# Fitting a Minibinder to a Bacterial Sugar Transport Protein

The surface covered by the binder was a patch of β-strands and adjoining loops, with a helix at its border. It offered small side chains and exposed backbone beside an arginine, a lysine and several nonpolar residues. This patch belonged to the maltose- and glucose-specific IIC component of a bacterial phosphotransferase system (PTS), of which the sequence below may represent one domain.

Target sequence: MIKKFNFKTPGREDEKTDEVVVDEVAVDSQKSRPHTIIDAFGGKGNIVDLDNCATRLRVTVKDPELVKKNAFPATGSKGVIMNGTGVQVVYGPQVSVIKNEIEEILEQ

Starting minibinder, 80 residues: SREYLRRLATGFDENDEEEVTIRIYQIVDFAVENRMSERELRRILRRNAKAFFVGRTIRLFRAVLAFMASPAGRRAAAAQ

In silico complex, binder last:
Amino acid sequence: MIKKFNFKTPGREDEKTDEVVVDEVAVDSQKSRPHTIIDAFGGKGNIVDLDNCATRLRVTVKDPELVKKNAFPATGSKGVIMNGTGVQVVYGPQVSVIKNEIEEILEQ
Amino acid sequence: SREYLRRLATGFDENDEEEVTIRIYQIVDFAVENRMSERELRRILRRNAKAFFVGRTIRLFRAVLAFMASPAGRRAAAAQ
């Protein structure tokens, strides 16, 4: 098997700040995303219904006061709308993937 | 309906980035659900530009049209 010539990004090529900053480059932005989203809705038990539009999640919750509105941006959310027990979270065109990831967890 | 679309395009704070983003995607979702063409959206923009007199509505529709012409927007439309 031929090893790829891809080097682990040594970060030396740009003058960059060799001290710090670039660490965040390796941040796995997808790590725990569906668990973080479920927690943001107040947990599994707070989610009554989960669906999506072309670009938005549409979720019905039991208790809107358990929803952690400020937790959604870290998950890639572009905006959150709450109206009573209805919560809509804008993710853009990949929202169906996000919904499926959440559903897989909810089915456990 | 056109009335819903008009309300989305006029009842927002253009200085609130999150609200602007929400309105863009609400209009995209509406257009996808109703299978509206780019031509129809441009026509609505032209017809309403005089009634609104505010540049933010024009900028909002330009963002919607740019998204719908992008690969991401075409994938969103195809998924419906």

All structures and binding outcomes described here were computational estimates, and none was measured. Each candidate was made from the baseline, meaning the best design up to that point. Mutations always refer to the binder, and target residues are identified as such.

## Helix 2 and the target's strands

The first candidate combined D29S, E33V and Q80E. In the binder's helix 2, Asp29 lay against target Cys53, hydrogen-bonded to the backbone and side chain of target Thr55, and formed a salt bridge with target Arg56. Glu33 had no steady partner, while the terminal Gln80 touched target Ala54.

The result was a large predicted loss, and the binder could not be placed with confidence. Serine is shorter than aspartate and uncharged, so losing the salt bridge was a plausible cause, although the other mutations may have contributed.

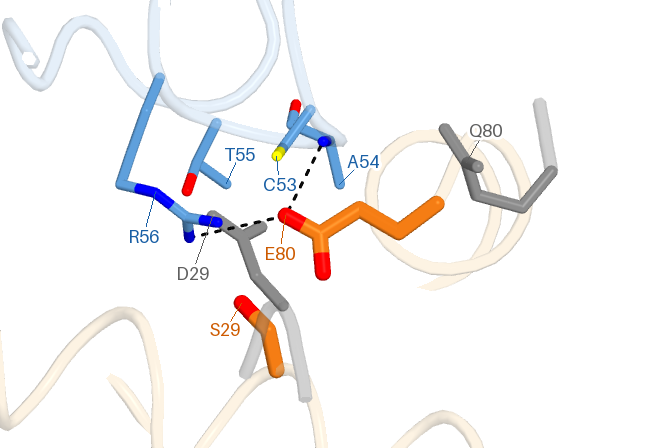
D29S and Q80E near target Cys53, Ala54, Thr55 and Arg56, with old side chains in gray, new ones in orange and target residues in blue. Each close-up shows one of several predicted models, with close polar atoms joined by dashes; some don't hold up in repeat predictions, and the text doesn't count them.

Next came I22Q, Y25T and A76Y. Ile22 rested on target Gly79 and Ile81, Tyr25 spanned target Thr55, Lys78, Val90 and Gly92, and Ala76 in helix 5 grazed target Ala54 and Pro93. This candidate scored far below the baseline and had no reliable pose. Polar glutamine and short threonine probably covered the strands less well than the isoleucine and aromatic ring had.

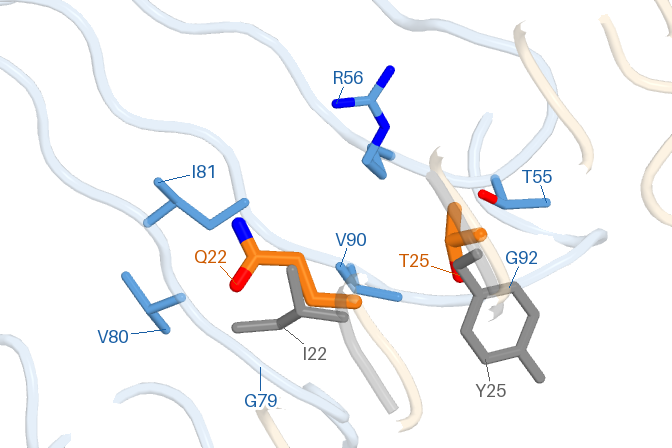
Y25T and I22Q beside target Thr55, Gly79, Ile81, Val90 and Gly92.

Y25H, D29L and A76M altered the ring over target Val90, the carboxylate at target Arg56 and the light contact from helix 5. Predicted affinity decreased sharply, and the binding geometry became uncertain. Leucine resembles aspartate in shape, but its side chain can form neither hydrogen bonds nor a salt bridge, which may explain part of the loss.

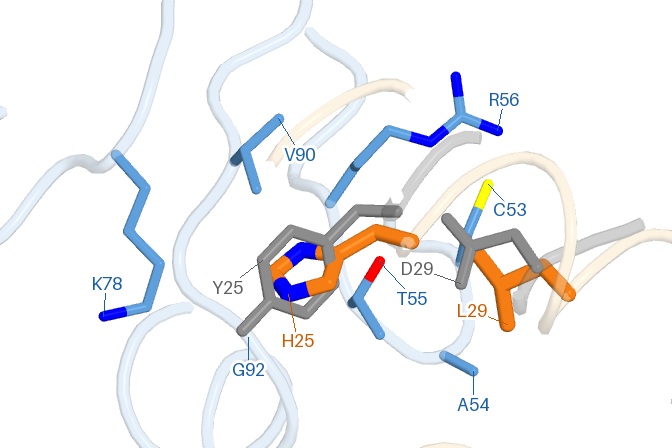
Y25H and D29L with target Thr55, Arg56, Lys78 and Val90.

Another candidate carried D29F, E33I, F67Y and Q80D. Besides Asp29, the unpartnered Glu33 and Gln80, it changed Phe67, which reached from helix 4 to target Pro93. The predicted effect was strongly negative, and no convincing complex emerged. A bulky nonpolar ring seemed poorly suited to the polar groups that Asp29 had engaged, though its effect was not isolated.

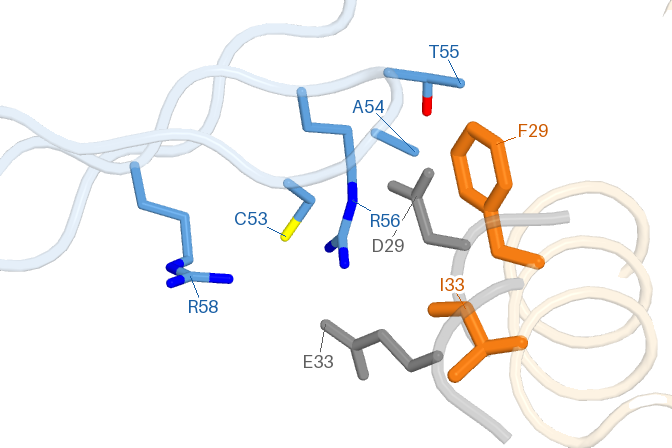
D29F and E33I near target Cys53, Thr55, Arg56 and Arg58.

E18S, I22M, E33K and F67K were then tried together. Glu18 had touched target Gly79 and hydrogen-bonded to the backbone of target Val80, Ile22 and Phe67 had supplied nonpolar contacts, and Glu33 was free. The set was predicted to be highly deleterious, leaving no dependable pose even with Tyr25 and Asp29 intact. Lysine may have been a poor partner for target Pro93, and the more positive binder may have been repelled by target Arg56 and Lys78.

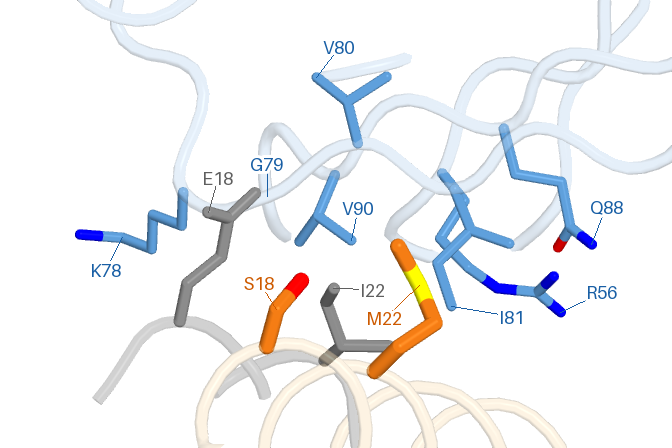
I22M and E18S beside target Lys78, Gly79, Val80 and Ile81.

E18L, Y25Q, Q26R and Q80Y replaced the strand contacts of Glu18 and Tyr25, along with Gln26, which leaned on target Arg56, and Gln80 at target Ala54. A large predicted loss followed, with the binder's position unresolved. Removing the ring at position 25 and setting an arginine beside the target's own were both possible causes. The starting design remained the baseline.

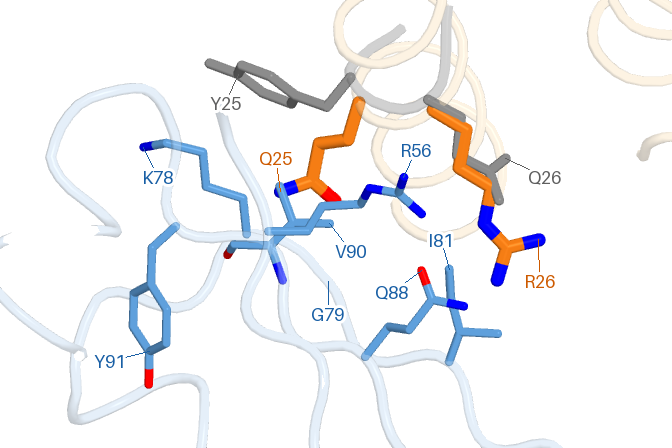
Y25Q and Q26R with target Arg56, Lys78, Ile81 and Val90.

## Helix 4 and the edges of the patch

K50S, A63S and M68Q changed a loop residue and two positions in helix 4, none in steady contact with the target. The candidate scored far above the starting design and became the baseline.

Ser63 only brushed target Pro93, Gln68 only brushed target Ala54, and Ser50 had no steady partner, but the binder as a whole shifted. Leu60 and Val64 now met target Pro93, and Phe67 reached target Gln94. In exchange, Glu18 lost its packing and hydrogen bond, and Gln26 loosened from target Arg56. Better nonpolar coverage of the target's proline loop probably outweighed these losses, although no single mutation could be credited.

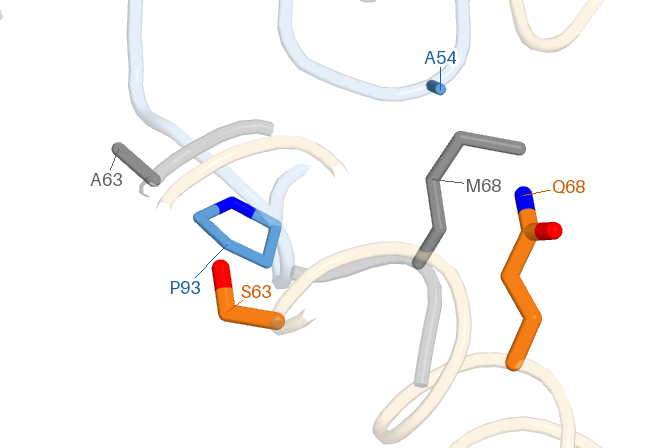
A63S and M68Q near target Ala54 and Pro93.

On this background, E18I, R47Q and G55D were combined with the reversion S63A. Glu18 now merely skimmed target Lys78, Gly79 and Val80, Ser63 skimmed target Pro93, and Arg47 and Gly55 had no steady contacts. The combination was predicted to be neutral and was not kept. Ile18 found target Asn6, while Ala63 behaved much as serine had, suggesting that the hydroxyl was not essential to the earlier gain.

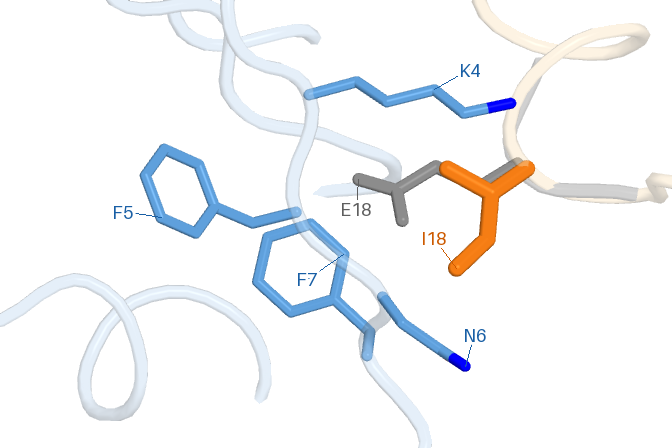
E18I beside target Lys4, Phe5, Asn6 and Phe7.

Y25S and F67N exchanged aromatic rings for small polar groups, one over the target's strands and the other against target Pro93 and Gln94. Predicted affinity decreased, and the baseline stood. Ser25 touched target Arg56 and Val90, and Asn67 hydrogen-bonded to target Gln94 and the backbone of target Pro93. Glu18 and Thr21 also regained their original contacts. These additions apparently could not replace the broad surfaces of the rings.

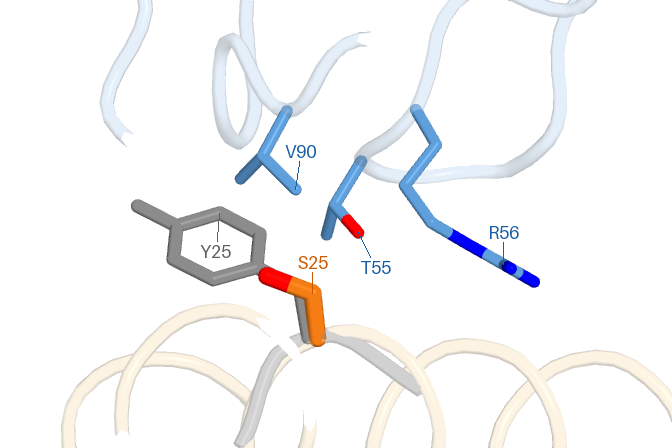
Y25S with target Thr55, Arg56 and Val90.

## The middle of helix 2 and the surrounding framework

E18R, Y25V and D29A changed the lightly engaged Glu18, the ring over the strands, and Asp29, whose hydrogen bonds now also included the backbone of target Ala54. The predicted effect was strongly negative. The binder adopted a different pose, with Val25 on target Gly79, Ile81 and Val90, Ala29 on target Ile81, and Arg18 disengaged. This displacement suggested that Tyr25 and Asp29 had helped fix the position of the helix.

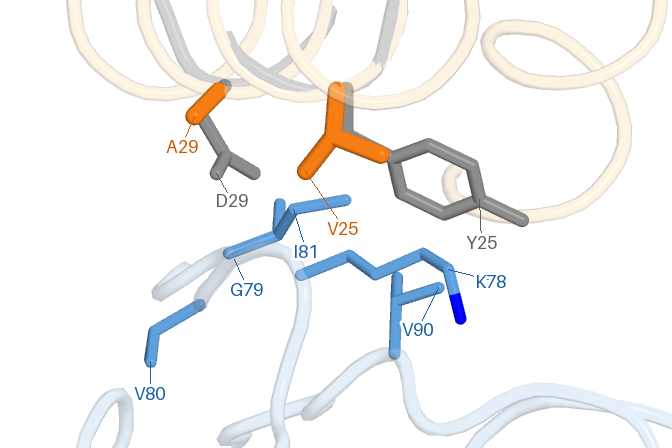
Y25V and D29A near target Gly79, Ile81 and Val90.

L41F in helix 3 and G55A in helix 4 replaced residues with no steady target contact. They produced a predicted gain, and both entered the baseline. Neither new side chain engaged the target, so the contacts did not explain the result. Alanine favors helices more than glycine does, and phenylalanine might have improved internal packing, but both ideas remained conjecture.

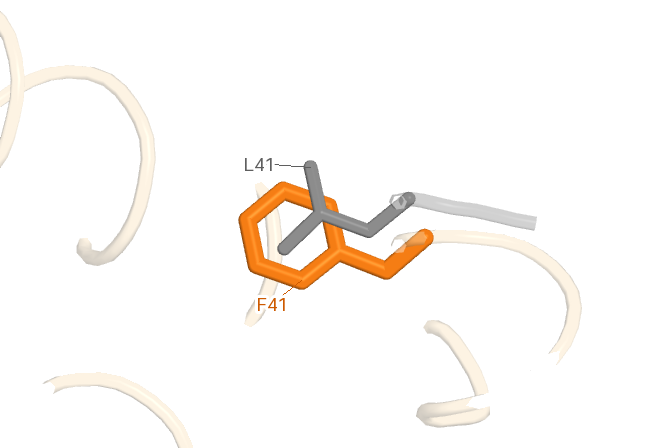
L41F in the binder, with no target residue close enough to be drawn.

In the candidate with Q26M, A49G and F52Y, only Gln26 had been touching the target, and then faintly, at its Arg56 and Ile81. Predicted affinity was essentially unchanged, and the mutations were set aside. Met26 settled against both target residues, while Gly49 and Tyr52 made no steady contact. Closer packing at position 26 thus seemed to offer little, unless the other changes masked a benefit.

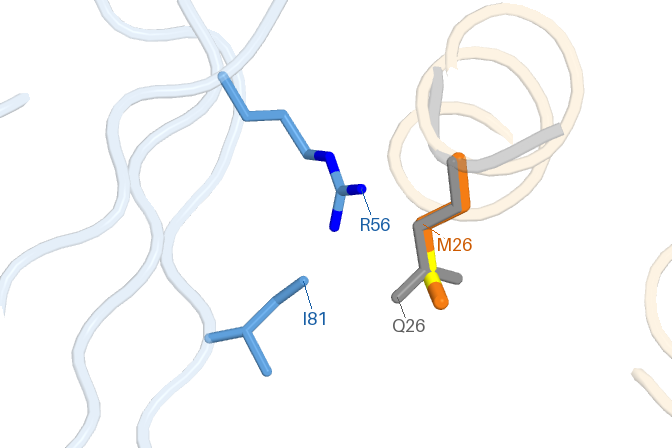
Q26M beside target Arg56 and Ile81.

F30Y and T57A altered positions in helices 2 and 4 that lacked steady target partners. This candidate scored about level with the baseline and was not retained. The new residues also stayed out of the interface, consistent with the neutral prediction.

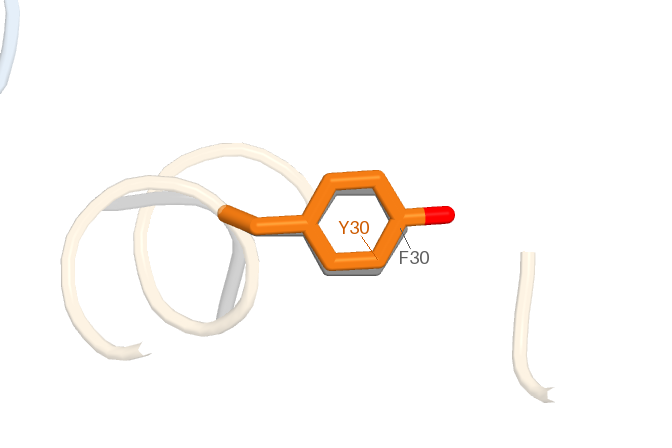
F30Y in the binder, with no target residue near enough to show.

Y25K, D29R, S63F and Q80N replaced the central ring and carboxylate, the serine near target Pro93, and Gln80, which by now hydrogen-bonded to target Asn52. The predicted loss was large, and no pose could be trusted. Charge repulsion was a likely contributor, since lysine was introduced near target Lys78 and arginine opposite target Arg56.

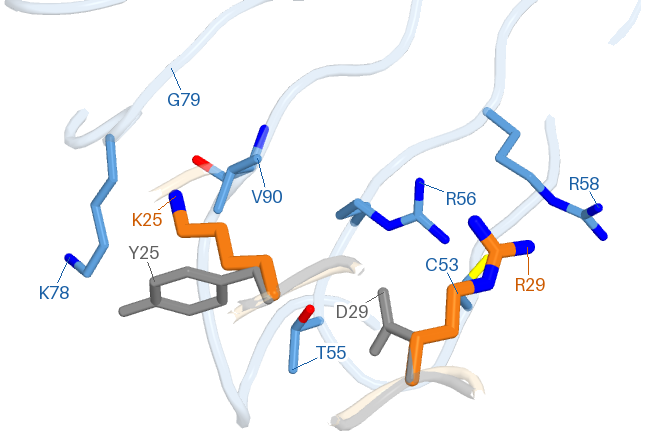
D29R and Y25K with target Thr55, Arg56, Lys78 and Val90.

## Around the target's alanine and proline loops

Q26L, I27S, V32S and F67W came together in the next candidate. Gln26 grazed target Arg56 and Ile81, Ile27 had no steady contact, Val32 rested on target Ala54, and Phe67 covered target Pro93 and Gln94. Predicted affinity increased, and all four mutations were carried forward.

Trp67 kept the phenylalanine's contacts, extended to target Val97 and hydrogen-bonded to the backbone of target Pro93. Leu26 lay against target Arg56 and Ile81, Ser32 scarcely reached target Ala54, and Ser27 stayed clear. Gln80 gained contact with target Lys99, while Ala76 lost its packing against target Ser96 and Val97. Tryptophan offered an attractive explanation because it joins a broad ring to a hydrogen-bond donor, but it was never tested alone.

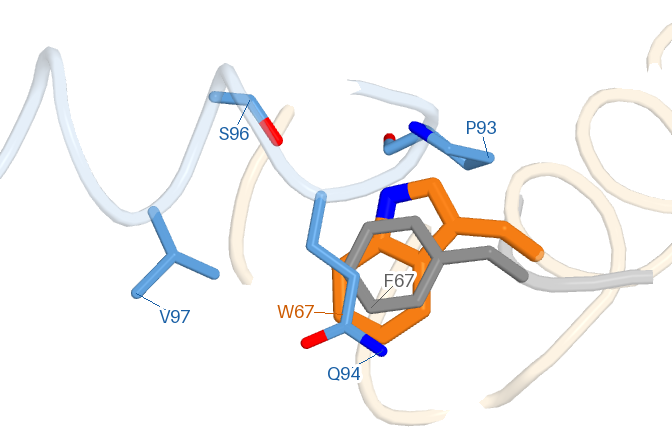
F67W beside target Pro93, Gln94, Ser96 and Val97.

The reversion S32V, at the faint contact with target Ala54, was accompanied by R7N and T57V, both outside the interface. The predicted effect was neutral, so the baseline kept Ser32. Val32 restored the packing against target Ala54 and the others added no contacts, which implied that this packing mattered little.

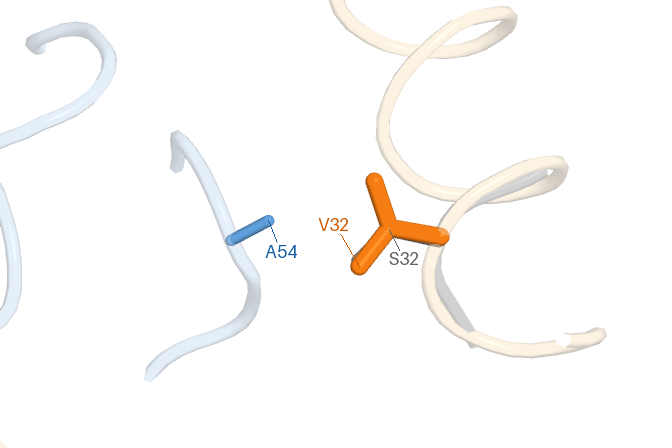
S32V next to target Ala54.

I22W, D29L, V64Y and W67H involved both main contact helices. Ile22 had touched target Ile81, Asp29 had bonded to target Ala54, Thr55 and Arg56, and Val64 and Trp67 had met target Pro93. The candidate scored far below the baseline and could not be positioned reliably. Loss of the carboxylate was again a reasonable suspect, though larger residues at positions 22 and 64 or the smaller ring at 67 could also have spoiled the fit.

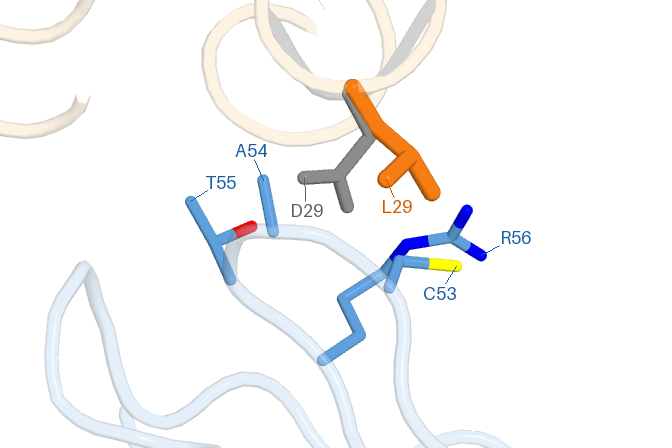
D29L with target Cys53, Ala54, Thr55 and Arg56.

Y25L, S32E, E33T and Q68I changed the tyrosine over the strands, the unpartnered Glu33, and Ser32 and Gln68, both in glancing contact with target Ala54. The set was predicted to be strongly deleterious and was discarded. Leu25 still touched target Thr55, Lys78 and Val90 but missed target Gly92. Glu32 met target Ala54, while Thr33 and Ile68 had no steady partners. Leucine may have lacked the reach and flat face of tyrosine, although the new charge at position 32 could also have been costly.

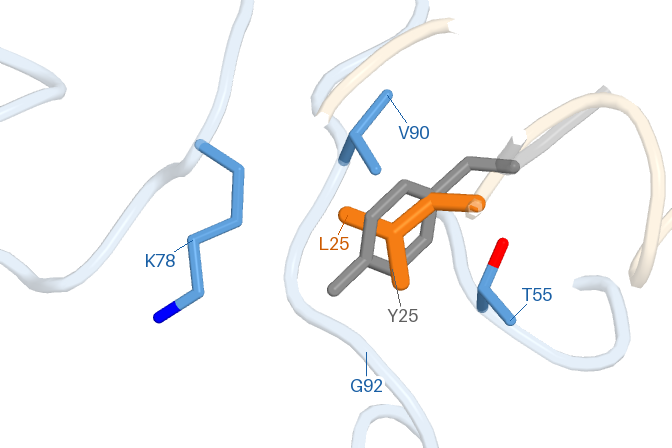
Y25L near target Thr55, Lys78, Val90 and Gly92.

## The interface as a whole

The best design carried K50S, A63S and M68Q, then L41F and G55A, and finally Q26L, I27S, V32S and F67W. It scored far above the starting design, and its interface was predicted with confidence.

Final sequence: SREYLRRLATGFDENDEEEVTIRIYLSVDFASENRMSEREFRRILRRNASAFFVARTIRLFRSVLAWQASPAGRRAAAAQ

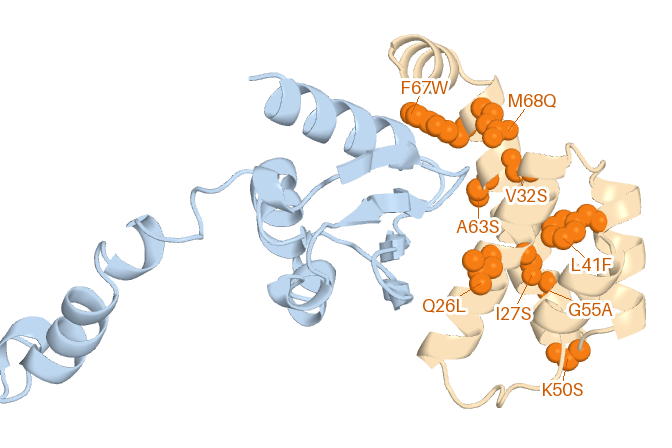
The final complex, with the target in pale blue, the binder in pale orange and side chains that differ from the start as orange spheres.

On helix 2, the predictions favored an aspartate at position 29, bonding to target Ala54, Thr55 and Arg56, and a tyrosine at 25, lying across target Thr55, Lys78, Val90 and Gly92. Every candidate that replaced either showed a predicted loss, though always alongside other mutations. Nearby, the medium-sized nonpolar Ile22 and Leu26 covered target Ile81, while position 32 tolerated serine or valine.

On helix 4, the favored arrangement set Leu60 and Val64 against target Pro93, with a large aromatic residue at 67, tryptophan in the best design. At the rim, the backbone of Ala76 hydrogen-bonded to target Asn100, and Gln80 engaged target Asn52 and Lys99. The predictions argued against removing the carboxylate at 29, shrinking the rings at 25 and 67, or placing positive charge opposite target Arg56 and Lys78.